Biochemist: A phenylalanine follows two closely spaced prolines in a loop of our target, a DUF2808 domain-containing protein from Cyanobacteriota. The binder is a nanobody, numbered sequentially.

Target: MAIAPAPAQAPTAGWKEVRGRGVSVQLPASFEGGDLEGEMPEVLQRLRLLGQDFEPTVRAIETNRSSFLLYAFDRRRGNTGALTNLNVGAAKVPSNLPLATVVDLNIKELPKPFRVVSRQMQGDNQTTILKLESTIEAFRLSQLQYFIRRGNTVYVLTYTTERSEFVAREPVFRQSAATFRSE

Starting nanobody: DVQLVESGGGLVQPGGSLRLSCAYSGSFFFAFNLDWYRQAPGKERELVAGIHSEVGSGADSTNYADSVKGRFTISRDSAKNTVYLQMNSLKPEDTAVYYCNADRMYSGYEFEYWGQGTQVTVSS

Backbone model:
């Protein structure tokens, strides 16, 4: 090390690293989560303790375990009751298929309640950011989605919160996404 | 939106074989679950077989109802956007309408899709 050690400190006060399967991201300390094999039973139990209105979410996660490298949720419920959360997925894509094309196909296949509000390319075309809106079950939702290309893999980070909370939470989501690492 | 179209049903003698196909629209670069269900007249719809893609690896895992284990094989050809159900050693009890079902997570939410079904009749 070329520099004398500074005191060891977390990169952001009040944040922590959340580790999934082959991935990691930093989140505010109020978030809980992890990978599906190591921490899923404990994460799901804590989600159930937040209230009975989250049982459908628990069932959906249990049914779709193979869809997540990482899942995390904010223990602190906002005034709206909606669950603020992050999921991380991935797909293998041909290396010659541009990220823009992968995103185009994803948008074309978008389930009916979702609509794209904005789309932005970043980082020499290796990152695309979508903002989505939807209404699902009584909740009006906003999402910030990062499509991040790493070779033949596209990772998708999906941050979800209630629409009225999105403006306040978006800077935190963007800060979190900037900490994303894949092995 | 995702659409599912089953084909390959028909009439076959006991002990015969049949291959069902479920063609799905879309690229499905990201993981989703695809299952075959069946419903005989007067009975409830029951799961027959499922094929689920693992996130990251892309490897498929399969599961089967006990009544069809060893006789039916589910498989996927991703290049053709098709899932197959190979049905061997067919019995009259396999007579049913067979439905393709997809269950996918999108943006953290579950979406379910059904095909219209294809009739399989096992009769002498």
């Amino acid at each position: 090390m070329a520099i004398a050690p500074a005191p060891a400190q977390a990169p952001t006060a009040g944040w922590k690293e959340v580790r999934g399967r082959g991935v990691s991201v930093q989140l505010p300390a109020s978030f809980e989560g992890g990978d599906l094999e190591g921490e899923m039973p404990e994460v799901l139990q804590r989600l159930r303790l937040l209230g009975q209105d989250f049982e459908p979410t628990v069932r959906a996660i249990e049914t779709n375990r193979s869809s997540f490298l990482l899942y995390a949720f904010d223990r602190r419920r906002g005034n709206t009751g909606a669950l603020t959360n992050l999921n991380v997925g991935a797909a293998k894509v041909p290396s010659n298929l541009p990220l823009a094309t992968v995103v185009d196909l994803n948008i074309k296949e978008l389930p009916k309640p979702f609509r794209v509000v904005s789309r932005q390319m970043q980082g020499d075309n290796q990152t695309t950011i979508l903002k989505l809106e939807s209404t699902i079950e009584a909740f009006r939702l906003s999402q910030l989605q990062y499509f991040i290309r790493r070779g033949n893999t596209v990772y998708v980070l999906t941050y979800t919160t209630e629409r009225s909370e999105f403006v306040a939470r978006e800077p935190v989501f963007r800060q979190s996404a900037a900490t994303f690492r894949s092995e | 939106d995702v659409q599912l179209v089953e084909s390959g049903g028909g009439l076959v003698q006991p002990g015969g074989s049949l291959r069902l196909s479920c063609a799905y629209s879309g690229s499905f670069f990201f993981a989703f679950n695809l299952d075959w269900y069946r419903q005989a007249p007067g009975k409830e719809r029951e799961l027959v077989a499922g094929i689920h893609s693992e996130v990251g690896s892309g490897a498929d895992s399969t599961n089967y109802a006990d009544s069809v284990k060893g006789r039916f094989t589910i498989s996927r050809d991703s290049a053709k956007n098709t899932v197959y159900l190979q049905m061997n050693s067919l019995k009259p009890e396999d007579t049913a309408v067979y439905y393709c079902n997809a269950d996918r997570m999108y943006s953290g939410y579950e979406f379910e899709y059904w095909g219209q079904g294809t009739q399989v009749t096992v009769s002498s």

Structural biologist: That residue is target Phe114, which the binder's CDR3 rests against. All structures and outcomes here are computed, with nothing measured.

Biochemist: The first candidate changes aspartate 103 to phenylalanine in CDR3. The aspartate grazes target Asn64. Does that strengthen or weaken the complex?

Structural biologist: Strengthens it, by prediction, so this becomes the working design. The ring also just grazes Asn64, but binder Gly56 and Glu110 gain hydrogen bonds to target Ala90 and Asn64 respectively. The benefit may be indirect.

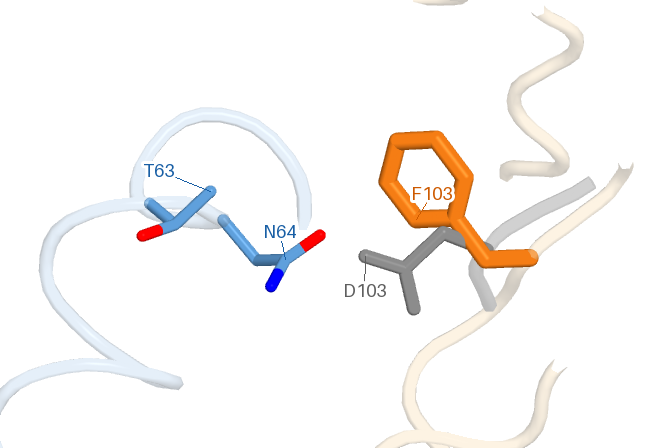
Aspartate 103 to phenylalanine near target Thr63 and Asn64, with the old side chain gray, the new orange and target residues blue. In every panel, a dashed line is a polar contact in that particular model; the discussion ignores those that don't recur across predictions.

Biochemist: CDR3's Phe111 lies against target Pro111, Pro113 and Phe114. Would phenylalanine 111 to tyrosine raise or lower binding?

Structural biologist: Lower it, the prediction says. Tyrosine loses Pro113; its hydroxyl may suit this nonpolar patch poorly.

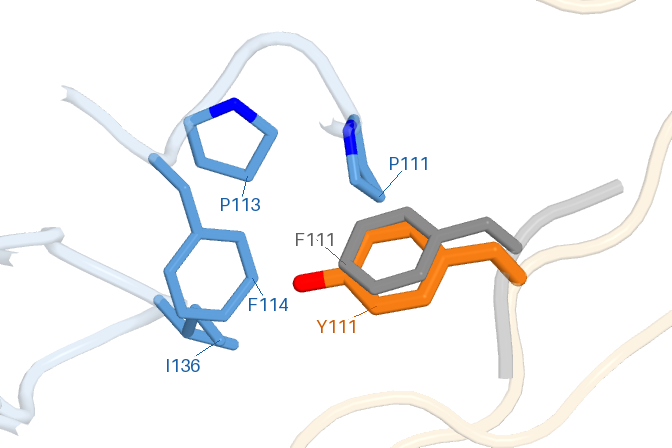
Phenylalanine 111 to tyrosine, with target Pro111, Pro113 and Phe114.

Biochemist: CDR2's Gly56 makes that backbone bond to target Ala90, and CDR3's Gly108 brushes target Asn87. Is the binder worse with glycine 56 to threonine and glycine 108 to phenylalanine?

Structural biologist: Yes, it is predicted to bind worse. The ring finds target Thr57, Ile61 and Phe68, among others, but the Ala90 bond goes and CDR1 loses packing. Either change could be responsible.

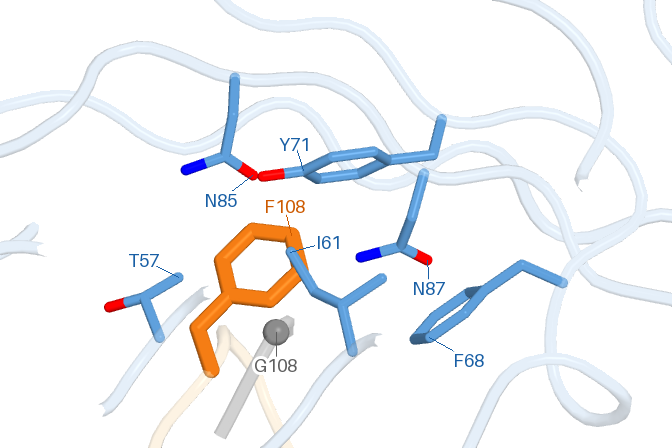
Glycine 108 to phenylalanine, with target Thr57, Ile61, Phe68 and Tyr71.

Biochemist: CDR1's Phe30 nestles among target Ala90, Ala91, Val102, Phe147 and Val156. With phenylalanine 30 to aspartate, which way would binding move?

Structural biologist: Downward, in the model. Aspartate holds no steady contact, and neighboring binder Phe29 loses packing too. A charge is probably unwelcome on so hydrophobic a surface.

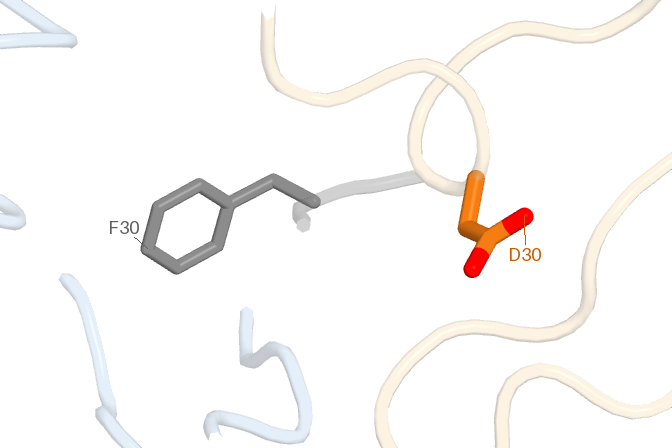
Phenylalanine 30 to aspartate, the old binder overlaid on the new pose, with no target residue near enough to draw.

Biochemist: In CDR3, Tyr106 contacts target Leu110, Pro111, Phe114 and Leu132 and hydrogen-bonds to Gln145, while binder Ser107 touches Phe114. How does tyrosine 106 to histidine with serine 107 to glycine stack up?

Structural biologist: Ahead of the working design in predicted binding, so both carry forward. Histidine keeps Pro111 and Phe114 and hydrogen-bonds to target Gln143; glycine makes only glancing contacts. Smaller residues may fit better, though I can't separate their contributions.

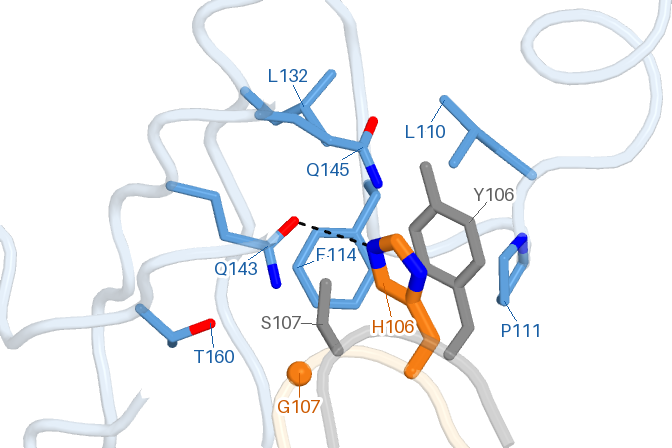
Tyrosine 106 to histidine and serine 107 to glycine, with target Pro111, Phe114 and Gln143.

Biochemist: That glycine skims target Asn85, Asn87, Gln143 and Thr160. Any penalty from glycine 107 to phenylalanine?

Structural biologist: Yes, a large predicted one. The ring reaches target Leu110, Phe114 and Leu132, but binder Asp1 and Phe103 lose contacts. Its bulk plausibly shifts how the nanobody sits.

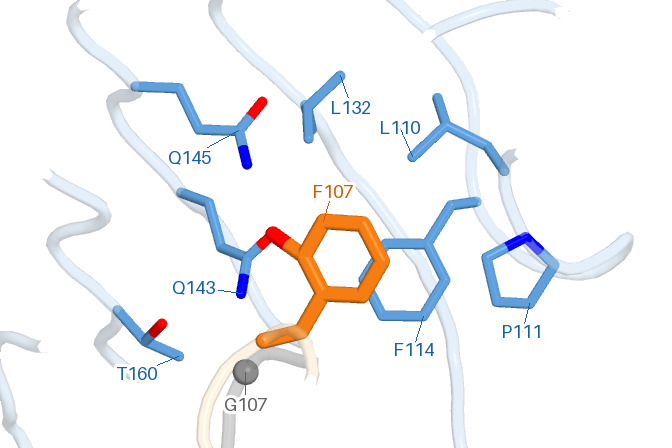
Glycine 107 to phenylalanine, with target Leu110, Phe114 and Leu132.

Biochemist: CDR1's Phe28 hardly reaches target Glu109. Does phenylalanine 28 to valine strengthen or weaken the complex?

Structural biologist: Neither, as modelled, so the working design stands. Valine is equally peripheral, suggesting the ring contributes little.

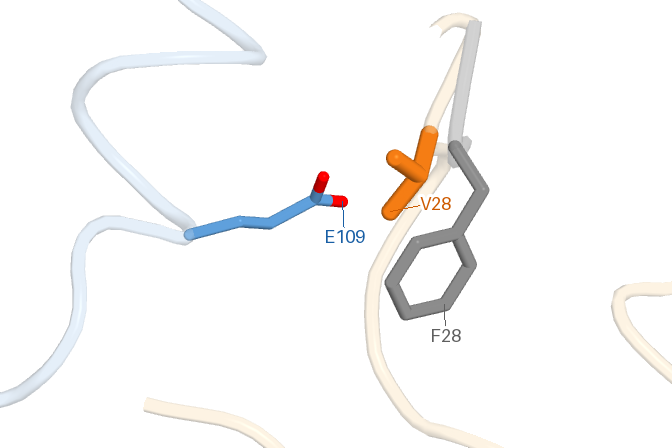
Phenylalanine 28 to valine, beside target Glu109.

Biochemist: Nearby binder Gly26 also grazes target Glu109. Would glycine 26 to aspartate raise or lower binding?

Structural biologist: Predicted binding stays about the same, and we keep glycine. The aspartate scarcely meets Glu109, perhaps too little for their like charges to matter.

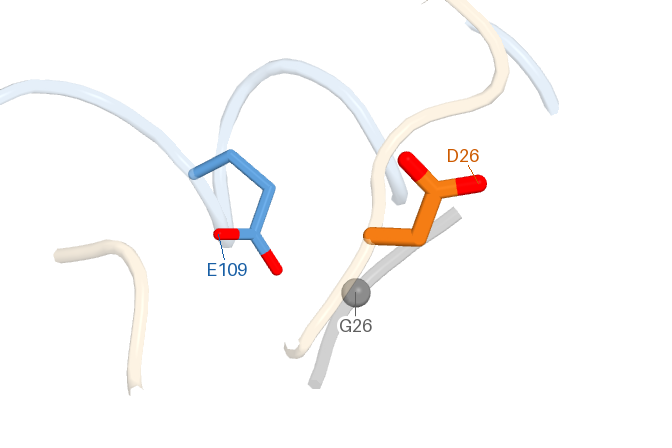
Glycine 26 to aspartate, beside target Glu109.

Biochemist: In CDR3, Met105 lies against target Ala60, Ile61, Asn64 and Phe68, and binder Tyr113 brushes target Pro111. Is the binder worse with methionine 105 to histidine and tyrosine 113 to leucine?

Structural biologist: Yes, its computed binding is weaker. Histidine loses Ala60 and Ile61, leucine has no steady partner, and binder Gly56 loses its backbone bond. Poorer hydrophobic coverage could explain it, but neither change is isolated.

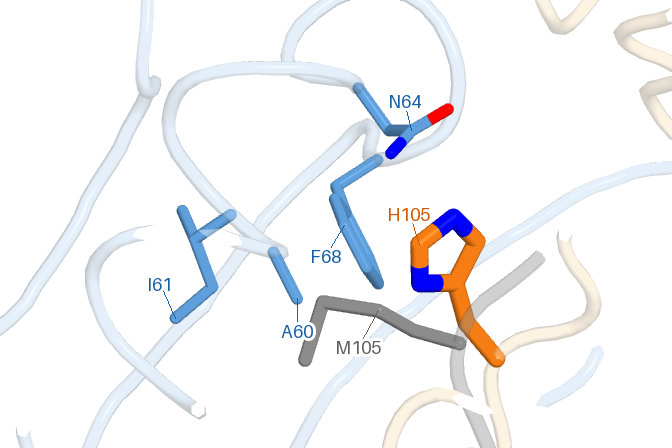
Methionine 105 to histidine, with target Ala60, Ile61, Asn64 and Phe68.

Biochemist: Binder Gly108 now lightly touches target Thr57. With glycine 108 to asparagine, which way would binding move?

Structural biologist: Upward, by prediction, making this the working design. Asparagine packs against Thr57 and hydrogen-bonds to target Asn85, while binder Gly107's backbone bonds to target Asn87. A small amide seems well matched to these polar neighbors.

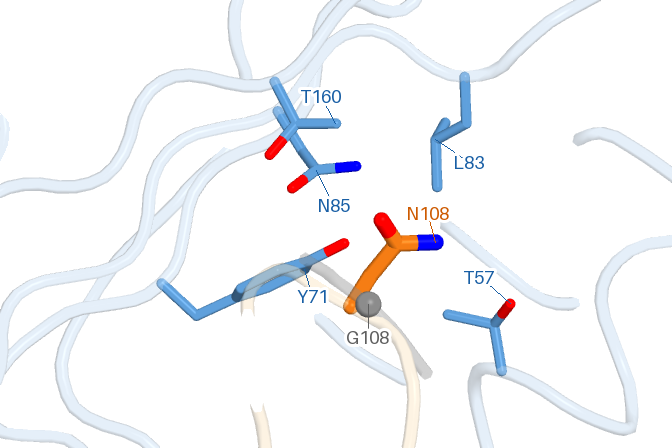
Glycine 108 to asparagine, with target Thr57 and Asn85.

Biochemist: Binder Phe103 now rests on target Asn64, and binder Met105 keeps its partners, including target Ala60 and Ile61. How does phenylalanine 103 to histidine with methionine 105 to proline compare?

Structural biologist: Far behind in predicted binding. Histidine has no steady contact, proline loses Ala60 and Ile61, and binder Glu110's bond to Asn64 disappears. Proline may constrain the loop awkwardly, though either change could contribute.

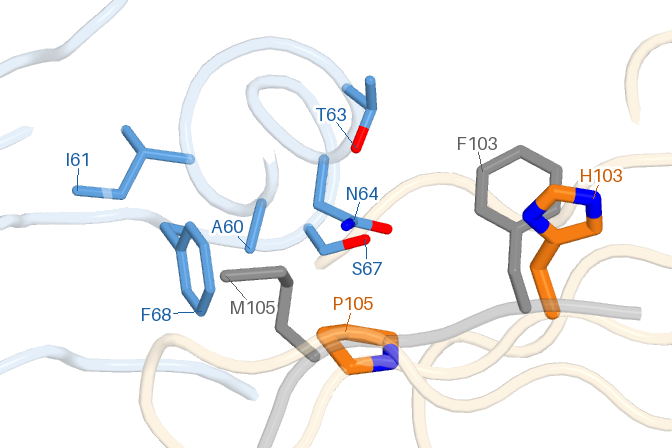
Phenylalanine 103 to histidine and methionine 105 to proline, with target Ala60, Ile61, Asn64 and Phe68.

Biochemist: Take that same ring on target Asn64. Any penalty from phenylalanine 103 to tyrosine?

Structural biologist: None predicted, and no bonus, so phenylalanine stays. Tyrosine lies on Asn64 too, apparently with room for its hydroxyl.

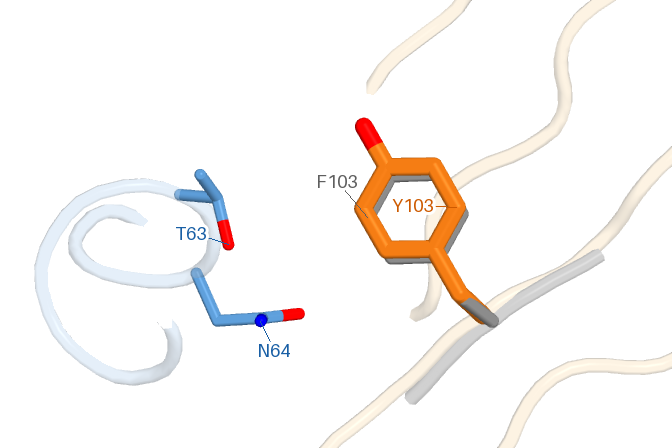
Phenylalanine 103 to tyrosine, near target Thr63 and Asn64.

Biochemist: Binder Phe111 still spans target Pro111, Pro113 and Phe114. Does phenylalanine 111 to leucine strengthen or weaken the complex?

Structural biologist: Weakens it greatly, in the model. Leucine retains only Pro111, and contacts elsewhere loosen. Taken with the tyrosine result, this suggests the patch prefers a flat, wholly nonpolar ring.

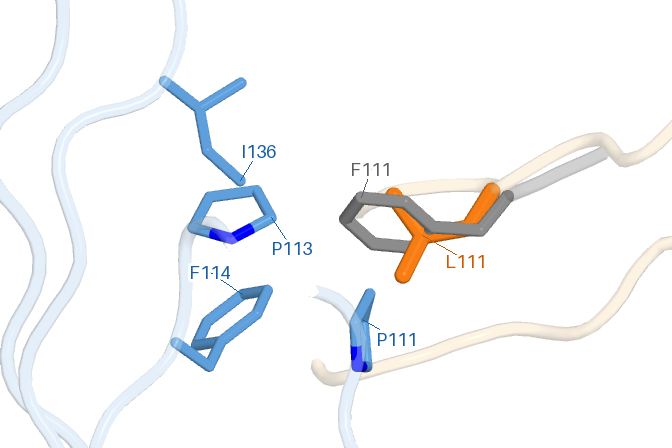
Phenylalanine 111 to leucine, with target Pro111, Pro113 and Phe114.

Biochemist: CDR1's Ser27 hydrogen-bonds to target Glu109 through both side chain and backbone. Would serine 27 to histidine raise or lower binding?

Structural biologist: Neither appreciably, the prediction says, so serine remains. Histidine keeps the backbone bond and trades the other for packing on target Leu105, perhaps an even exchange.

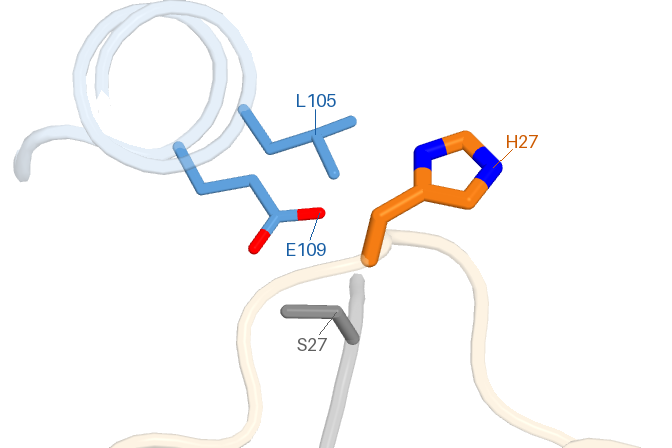
Serine 27 to histidine, with target Leu105 and Glu109.

Biochemist: CDR1's Phe29 contacts target Val93, Pro94, Leu97 and Leu105, and binder Met105 contacts target Ala60, Ile61, Asn64 and Phe68. Is the binder worse with phenylalanine 29 to leucine and methionine 105 to phenylalanine?

Structural biologist: No, it is predicted to bind better, and both are kept. Leucine settles on target Val102 and Leu105. Phenylalanine keeps methionine's partners, adds target Thr57 and bonds to Asn64 through its backbone, although binder Asn108 loses some packing. Fuller coverage of that helix may help, but the credit could belong to either change.

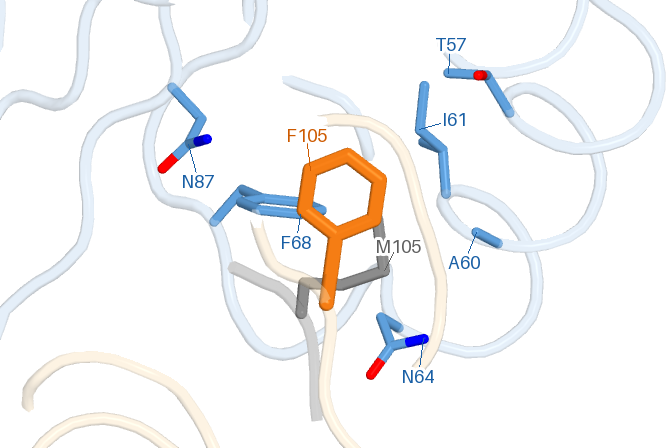
Methionine 105 to phenylalanine, with target Thr57, Ala60, Ile61, Asn64 and Phe68.

Biochemist: Which design is best overall?

Structural biologist: That last candidate, with a confidently modelled interface and far better predicted binding than the start. It carries Leu29, Phe103, Phe105, His106, Gly107 and Asn108.

Final nanobody: DVQLVESGGGLVQPGGSLRLSCAYSGSFLFAFNLDWYRQAPGKERELVAGIHSEVGSGADSTNYADSVKGRFTISRDSAKNTVYLQMNSLKPEDTAVYYCNAFRFHGNYEFEYWGQGTQVTVSS

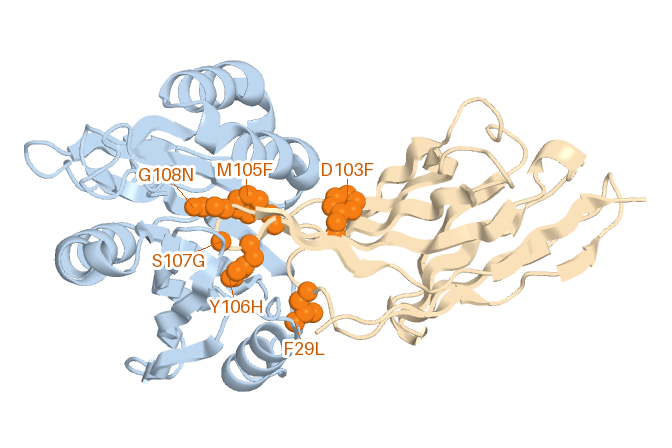
The final complex, target pale blue and binder pale orange, with side chains that differ from the start as orange spheres.

Biochemist: So what does this target want?

Structural biologist: The predictions favor hydrophobic anchors: binder Phe30 by target Ala90 and Phe147, binder Phe111 on target Pro111, Pro113 and Phe114, and a large nonpolar residue at binder 105 against target Ile61 and Phe68. Binder 103 takes phenylalanine or tyrosine. Between the anchors, they favor a compact, hydrogen-bonding CDR3, with His106 meeting target Gln143, glycine at 107, and Asn108 meeting target Asn85. Binder positions 26 to 28 look tolerant.

They argue against aspartate at binder 30, bulk at 107, and tyrosine or leucine at 111. Less certainly, since these come with other changes, they disfavor replacing Gly56, histidine at 103, histidine or proline at 105, and phenylalanine at 108.